Redesigning an antibody Fv against HVA1

The target was the putative primary metabolism protein HVA1 from Cryptococcaceae: MSVQDKQGQNINVGDTVYTPYRGGKHEGQVADIVTTKEEAAEKGVKNPPKVLFTDQNNKDVAHNPGTLTDLDKQK

The starting antibody Fv was: VH: EVQLVESGGGLVRPGRSLRLSCTVSGFTVSTSSMSWVRQAPGKGLEWISFIKNIGGRETKEYAASVKGRFTISRDDSKNIAYLQMNSLKTEDTAVYYCTRLILTGNEDNSSYGMEVWGQGTTVTVSS VL: DIQMTQSPSSLSASVGDRVTITCRTSQDIYEDLAWYQQKPGKAPKLLIFDATSLETGVPSRFSGSGSGTVFTLTISSLQPEDFAAYYCQQSDSDAYTFGQGTRLEIK

In silico complex, binder last:
Amino acid sequence: MSVQDKQGQNINVGDTVYTPYRGGKHEGQVADIVTTKEEAAEKGVKNPPKVLFTDQNNKDVAHNPGTLTDLDKQK
Amino acid sequence: EVQLVESGGGLVRPGRSLRLSCTVSGFTVSTSSMSWVRQAPGKGLEWISFIKNIGGRETKEYAASVKGRFTISRDDSKNIAYLQMNSLKTEDTAVYYCTRLILTGNEDNSSYGMEVWGQGTTVTVSS
Amino acid sequence: DIQMTQSPSSLSASVGDRVTITCRTSQDIYEDLAWYQQKPGKAPKLLIFDATSLETGVPSRFSGSGSGTVFTLTISSLQPEDFAAYYCQQSDSDAYTFGQGTRLEIK
């Protein structure tokens, strides 16, 4: 609700997001969005806000919203 | 205040089983990632297992030295994590720590740190 | 598994000395490295995460550097409470591994 991708589009849980990463990519469906220090502490995440998803290799990842492209919101 | 308290250690003979408990306060096990790390007498740290929970998705992994013998689990209603240790060997003798895994990262980095540790519980496997 | 080799395995130093501990990895782990301090009879304590980020409450005399396959922990001016064992740990793979440890003793 309160987080936007690198193009200013709102990111929703369930959206497919993408970013280049370490010579490849991270891409997957958003599982959760952590925005407050209280949420971060409860869920064990440093430095909110973070968008949490499982990538194409089945790895759990967290990225700052502004580094992601929301593929469901492309023009 | 965040606390982890291990229990269930003791002296057991080889081939037997033991279940370690990690009683958690200050956060919810069902939404957190947890790990077990052991340290044999006079030796270094050895990671044993984790149970990760990111976005409601649970994954478990085990060190090769214990895979097939140890099982990590949790009881969300009691806020406890467990390590079931079967077919114990003398080389399993160690202090066992439970830890909370914290998903860390700068902008695009996803890694884990063990931010909170319990005091440890001692397991001795001896004939 | 990713091998983590610390050097030196032990060292003696005096209060006020600058100390550097190195962790070398068998493959590129990017910045997925943490450092822990362990005093005798106590649980380890997280010092550094993501190779260079200081955990809350850790004194600023501790610093981490490196990426890829070579990482360092530096204590800029050793204090009496810093005599302990130190471990690096990687989380790049799902099979986490620690270095063998470095024991820092008072000279």

Heavy- and light-chain residues carry the prefixes H: and L:, and target residues carry none. Numbering is sequential along each chain. All structures and outcomes here came from computation, and no affinity was measured.

The site comprised a helical turn around Glu42, the loop from Gly44 to Asn47, strands bearing Leu52 and Lys59 to His63, and a loop holding Tyr21 and Arg22. Initially, CDR-H3 lay across the middle, CDR-H2 met Leu52 and Asp60, and acidic light-chain residues paired with Arg22, Lys46 and Lys59.

In round 1, H:Thr104Arg/L:Tyr30Asn yielded a binder predicted to be equivalent to the starting design, which remained the running best. In CDR-H3, arginine packed against Lys46 as threonine had, but brought like charges together. In CDR-L1, asparagine gave up the tyrosine's packing on Arg22. New contacts elsewhere, including H:Tyr112 against Asp60, may have compensated.

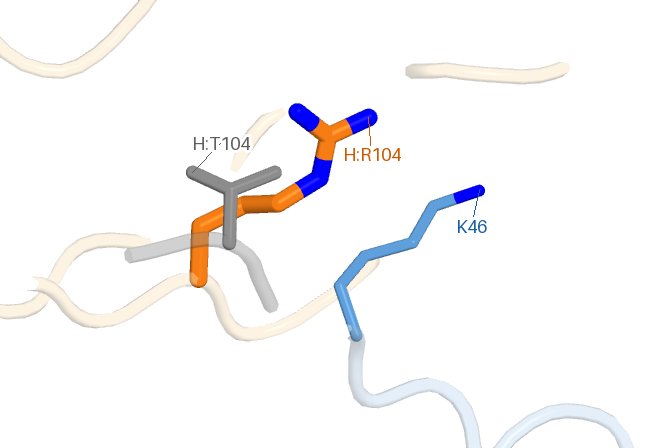
H:Thr104Arg is shown beside Lys46, with the old side chain gray, the new one orange and target residues blue. The close-ups each come from a single predicted structure, whose polar contacts are dashed; the text follows the consensus of the predictions, so the two can differ.

After H:Ile102Trp/L:Glu31Trp in round 2, the binder was predicted to bind more loosely, and the pair was dropped. The CDR-H3 tryptophan kept isoleucine's contacts with Gly44, Val45 and Lys46 and also reached Ala41. The CDR-L1 tryptophan replaced a salt bridge to Arg22 with packing. Either the added bulk or the lost charge pair could have been responsible.

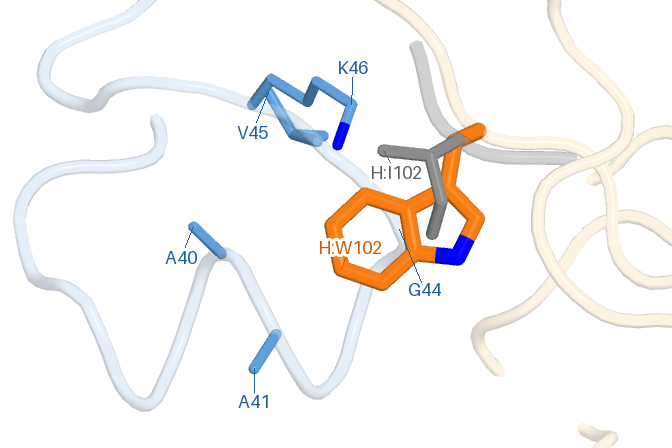
H:Ile102Trp is shown with Ala41, Gly44, Val45 and Lys46.

In round 3, H:Ile54Phe/H:Arg57Gln boosted predicted affinity and became the running best. In CDR-H2, isoleucine had touched Leu52 and Asp60, and the phenyl ring extended this to Phe53 and Thr54. Glutamine lost arginine's hydrogen bond to Thr54 and salt bridge to Asp60. Broader coverage of the strands plausibly outweighed that loss, though neither substitution was tried alone.

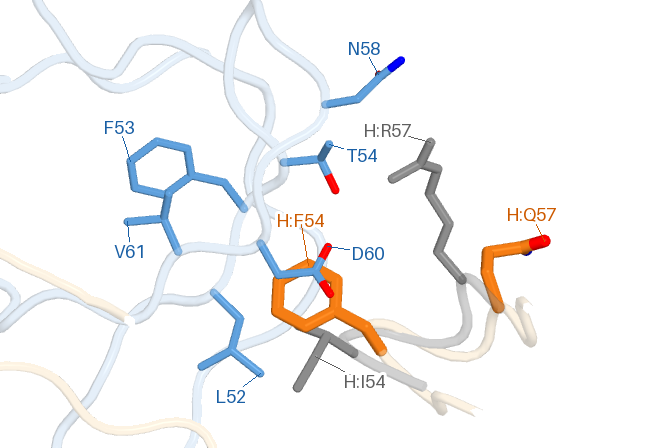
H:Ile54Phe/H:Arg57Gln is shown with Leu52, Phe53, Thr54 and Asp60.

Round 4 applied H:Leu103Phe/L:Asp32Phe, which yielded a looser binder in the model and was discarded. H:Phe103 kept leucine's backbone hydrogen bonds to Gly44 and Lys46 and added packing on Asp60, but neighboring H:Ile102 lost Val45 and Lys46, suggesting crowding. In CDR-L1, a salt bridge to Lys59 dwindled to a glancing contact.

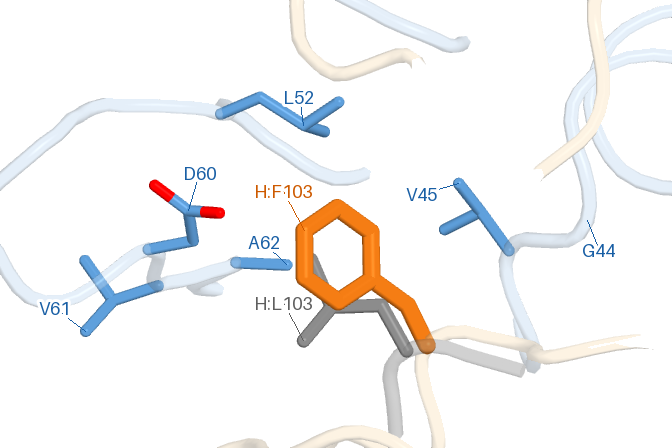
H:Leu103Phe is shown with Gly44, Val45, Asp60 and Ala62.

After H:Thr28His/L:Asp32Tyr in round 5, the binder was expected to bind about as before, and the running best stood. In CDR-H1, histidine preserved threonine's hydrogen bond to Glu42 and added packing. Tyrosine traded the salt bridge with Lys59 for packing against it, so an acid at L:32 was apparently dispensable in this setting.

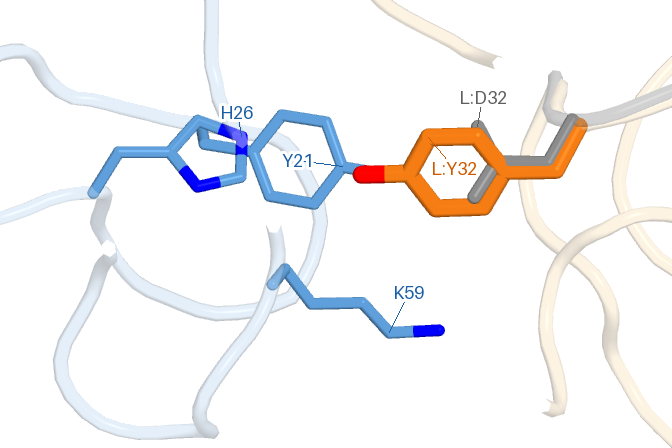
L:Asp32Tyr is shown with Tyr21, His26 and Lys59.

In round 6, H:Gln57Arg/H:Thr104Asp/H:Asn109His/L:Glu31Asp raised predicted affinity, and all four were carried forward. H:Asp104 retained the packing on Lys46 and added a hydrogen bond to Asn47, placing an acid beside a basic stretch of the target. H:His109 packed on and hydrogen-bonded to Tyr21, where asparagine had made no lasting contact. The restored arginine found no stable partner, and L:Asp31 only brushed Tyr21 and Arg22. The CDR-H3 changes thus seemed the likeliest contributors.

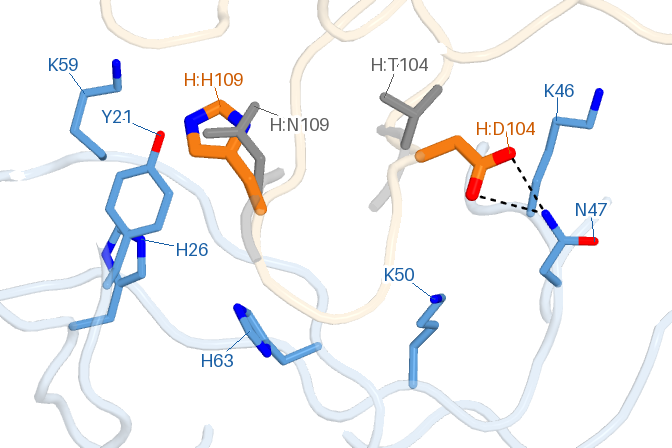
H:Thr104Asp/H:Asn109His is shown with Tyr21, Lys46, Asn47 and Lys50.

Round 7 applied H:Asn106Gly/H:Ser110Asn, yielding a binder predicted to be tighter, which became the running best. Serine had hydrogen-bonded to the backbone of Ala62. Asparagine, whose amide both donates and accepts hydrogen bonds, reached the backbones of Asp60 and Ala62 and packed on Val61, while its own backbone bonded to Tyr21. Glycine replaced a disengaged side chain and lay lightly against the target near His63. Nearby, H:Gly105 gained a backbone hydrogen bond to Lys50.

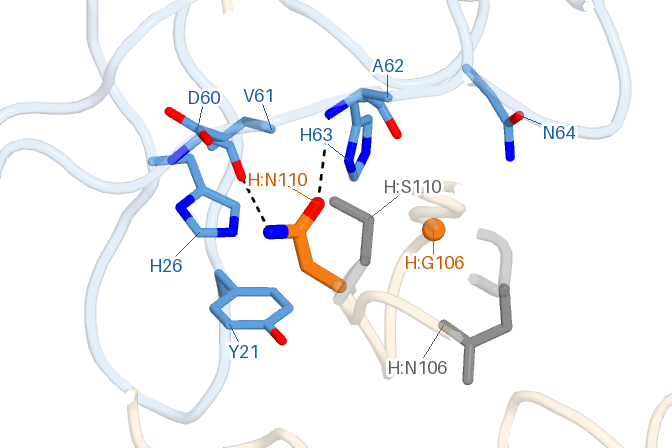
H:Asn106Gly/H:Ser110Asn is shown with Tyr21, Asp60, Val61, Ala62 and His63.

After H:Ile102Glu/L:Asp32Ile in round 8, the binder was predicted to bind far more loosely, and neither was kept. Glutamate held only Gly44, losing Val45 and Lys46; a carboxylate probably suited this largely nonpolar contact poorly. L:Asp32, by then paired with Arg22, gave way to an isoleucine with no persistent contact. H:Arg100 and H:Asn110 also lost hydrogen bonds.

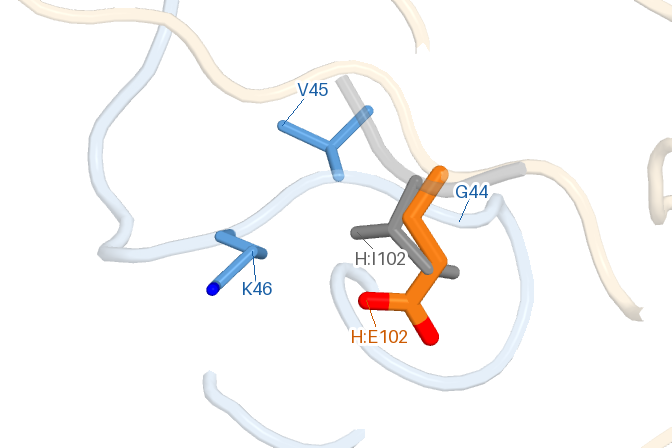
H:Ile102Glu is shown with Gly44, Val45 and Lys46.

In round 9, H:Thr31Ile/H:Leu101Tyr severely compromised predicted affinity and was rejected. In CDR-H1, threonine had hydrogen-bonded to both the backbone and side chain of Glu42. Isoleucine, lacking a hydroxyl, could only pack on Glu42 and Lys43. H:101 merely grazed Gly44 before and after, so the lost hydrogen bonds offered the clearer explanation, although the tyrosine might have disturbed CDR-H3.

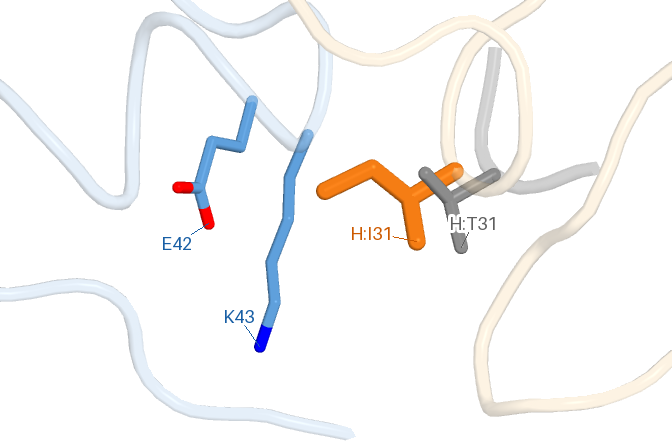
H:Thr31Ile is shown with Glu42 and Lys43.

Round 10 applied H:Ile102Gln/L:Tyr30Gln, which yielded a binder expected to be looser and left the running best in place. H:Gln102 lost Val45, while L:Gln30 left Arg22 to pack on Tyr21 and hydrogen-bond to Lys59. The binder shifted on the target, gaining light-chain contacts but losing hydrogen bonds from H:Thr28 and H:Thr31 to Glu42 and from H:Arg100 to Ala41. That exchange appeared unfavorable.

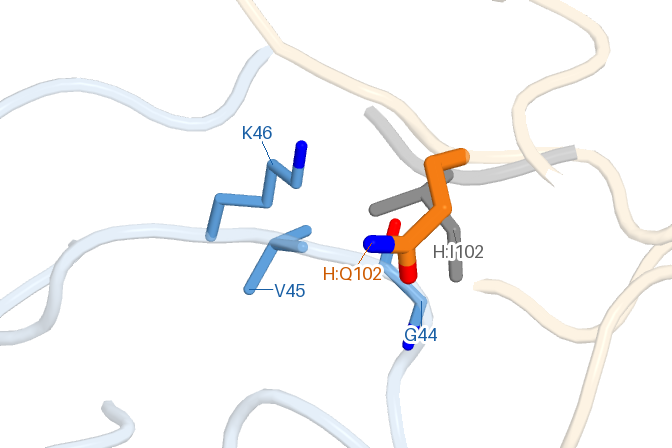
H:Ile102Gln is shown with Gly44, Val45 and Lys46.

After H:Gly55Lys/H:Gly106Ser in round 11, the binder was expected to bind much more loosely, and both glycines stayed. The CDR-H2 lysine turned a faint contact with Ala31 into packing, and serine made a backbone hydrogen bond to His63. However, H:Phe54 lost Val61, and H:Thr31 lost its bond to the Glu42 side chain. Glycine permits backbone angles that strain other residues, so one of the loops may have been distorted.

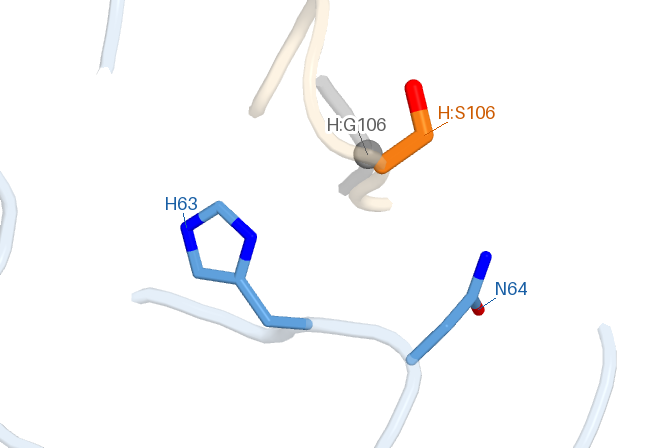
H:Gly106Ser is shown with His63 and Asn64.

In round 12, L:Asp92Tyr alone boosted predicted affinity and became the running best. This CDR-L3 aspartate had only skimmed Arg22 and Lys59, and tyrosine likewise only skimmed Arg22. Elsewhere, H:Arg57 gained a hydrogen bond to the Asn58 backbone and H:Asn110 packed on Tyr21. The tyrosine's own contacts did not explain the gain, which may have been indirect.

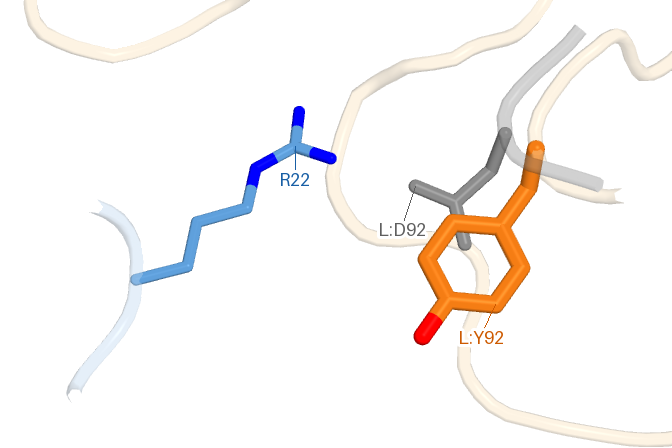
L:Asp92Tyr is shown with Arg22.

Round 13 applied H:Asp104Leu, which yielded a far looser binder in the model and was discarded. Leucine still packed on Lys46 but could not hydrogen-bond to Asn47, and the adjacent H:Gly105 lost its bond to Lys50. This single substitution suggested that packing was insufficient here, and that aspartate's polar contact helped seat the loop.

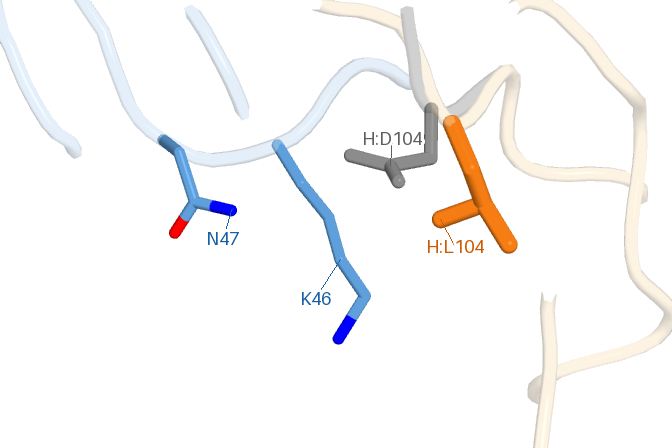
H:Asp104Leu is shown with Lys46 and Asn47.

After L:Asp31Ser/L:Asp94Phe in round 14, the binder was predicted to bind far more weakly, and the pair was dropped. L:31 remained at the fringe of Arg22. In CDR-L3, phenylalanine abolished the salt bridge to Lys59 and made no steady contact in return. H:Arg57 also lost Asn58 and Asp60, although H:Lys52 took up the latter. Removing two acids from a basic region plausibly caused the decline.

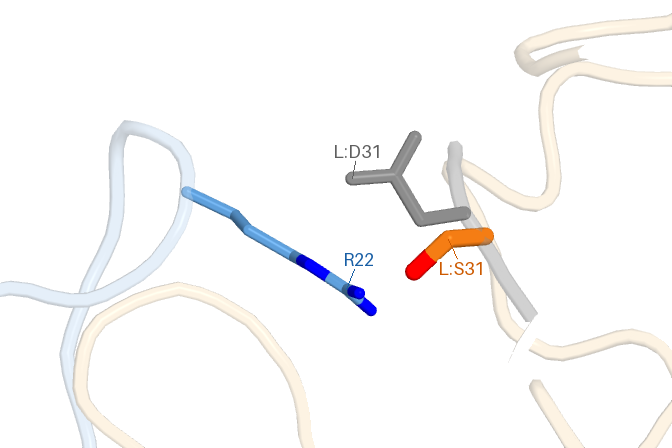
L:Asp31Ser is shown with Arg22.

In round 15, H:Phe54Ile/H:Gly106Asn spared predicted affinity, and the running best was retained. Isoleucine kept Leu52 and Asp60 but lost Phe53 and Val61. Asparagine exchanged a backbone hydrogen bond to His63 for one to Ala62, and H:Asn110 gained His26 and His63. Both substitutions restored starting residues, so neither the ring nor the glycine seemed essential by this stage.

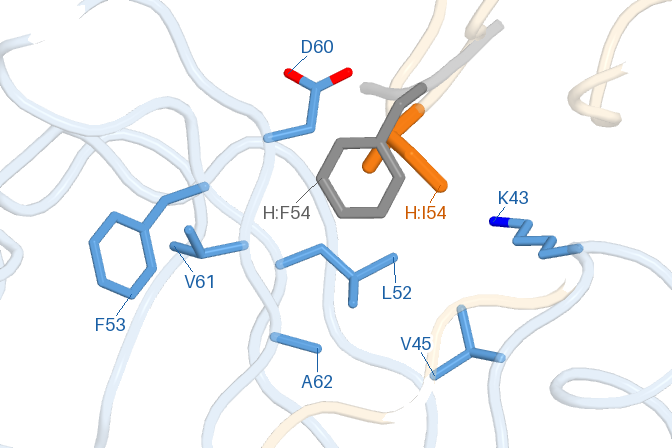
H:Phe54Ile is shown with Leu52, Phe53, Asp60 and Val61.

Round 16 applied H:Phe54Leu/H:Asp104Thr/H:Gly113Ser/L:Asp32Asn, yielding a binder predicted to be much looser, and none was kept. Leucine retained the same partners as isoleucine had in round 15, and H:113 stayed clear of the target. Threonine lost the hydrogen bond to Asn47, and the neutral asparagine lost the salt bridge to Arg22. The two missing acids were the stronger suspects, consistent with round 13.

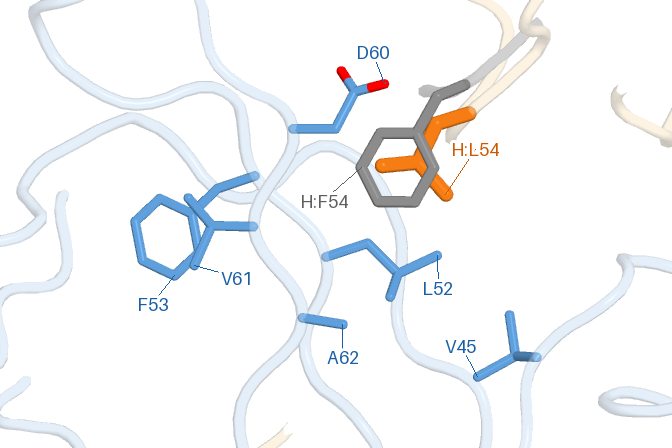
H:Phe54Leu is shown with Leu52, Phe53, Asp60 and Val61.

After H:Thr31Asp/H:Gly105Lys/H:Asn110Asp/L:Asp31Val in round 17, the binder was expected to bind far more loosely, and the running best stood. H:Asp31 replaced hydrogen bonds to Glu42 with a like charge beside it. H:Lys105 lost the backbone bond to Lys50. H:Asp110 kept Ala62 and gained His63, but lost Tyr21, Asp60 and Val61. L:Val31 gave up a marginal contact with Arg22. Any of these could have contributed.

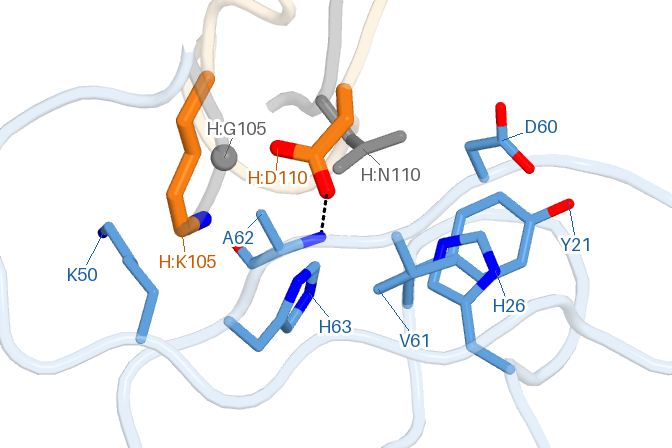
H:Gly105Lys/H:Asn110Asp is shown with Tyr21, Lys50, Asp60, Ala62 and His63.

In round 18, H:Leu103Ile sharply compromised predicted affinity and was rejected. Isoleucine kept the backbone hydrogen bonds to Gly44 and Lys46 and the packing on Asp60, Val61 and Ala62, and even added Val45. The contacts did not account for the decline. Leucine's shape may simply have fitted better than either the β-branched isoleucine or the larger phenylalanine of round 4.

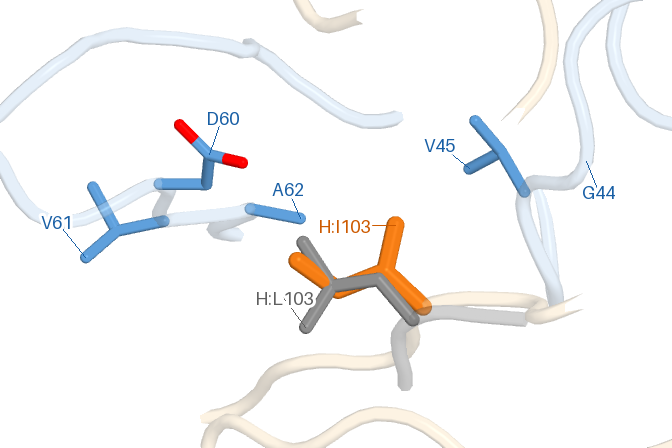
H:Leu103Ile is shown with Gly44, Val45, Asp60, Val61 and Ala62.

The overall best was the design from round 12, which had a confidently modelled interface and was predicted to bind far better than the start. It carried H:Ile54Phe/H:Thr104Asp/H:Asn106Gly/H:Asn109His/H:Ser110Asn/L:Glu31Asp/L:Asp92Tyr, with H:57 back at arginine.

Its sequence was: VH: EVQLVESGGGLVRPGRSLRLSCTVSGFTVSTSSMSWVRQAPGKGLEWISFIKNFGGRETKEYAASVKGRFTISRDDSKNIAYLQMNSLKTEDTAVYYCTRLILDGGEDHNSYGMEVWGQGTTVTVSS VL: DIQMTQSPSSLSASVGDRVTITCRTSQDIYDDLAWYQQKPGKAPKLLIFDATSLETGVPSRFSGSGSGTVFTLTISSLQPEDFAAYYCQQSYSDAYTFGQGTRLEIK

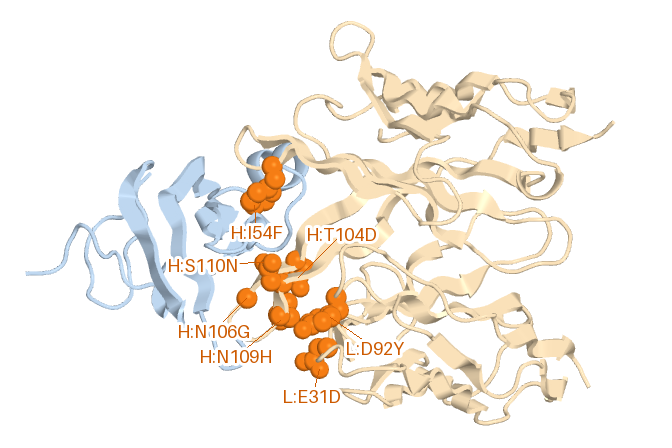
The final complex is shown with the target pale blue, the binder pale orange and side chains differing from the start as orange spheres.

For this target, the predictions favored an interface carried by CDR-H3. The clearest preferences, each isolated by a single substitution, were leucine over isoleucine at H:103, aspartate over leucine at H:104 beside Lys46 and Asn47, and tyrosine over a weakly engaged aspartate at L:92. Combined substitutions pointed to a compact hydrophobe at H:102 against Gly44 to Lys46, glycine at H:105 near Lys50, and a neutral amide at H:110 along Asp60 to Ala62.

Around that core, the predictions favored a hydroxyl at H:31 for Glu42, a hydrophobe at H:54 over Leu52, and acids at L:94 and, less strictly, L:32 for Lys59 and Arg22. They argued against bulky or polar replacements at H:102, an acid facing Glu42, and giving up established hydrogen bonds or salt bridges merely for more packing.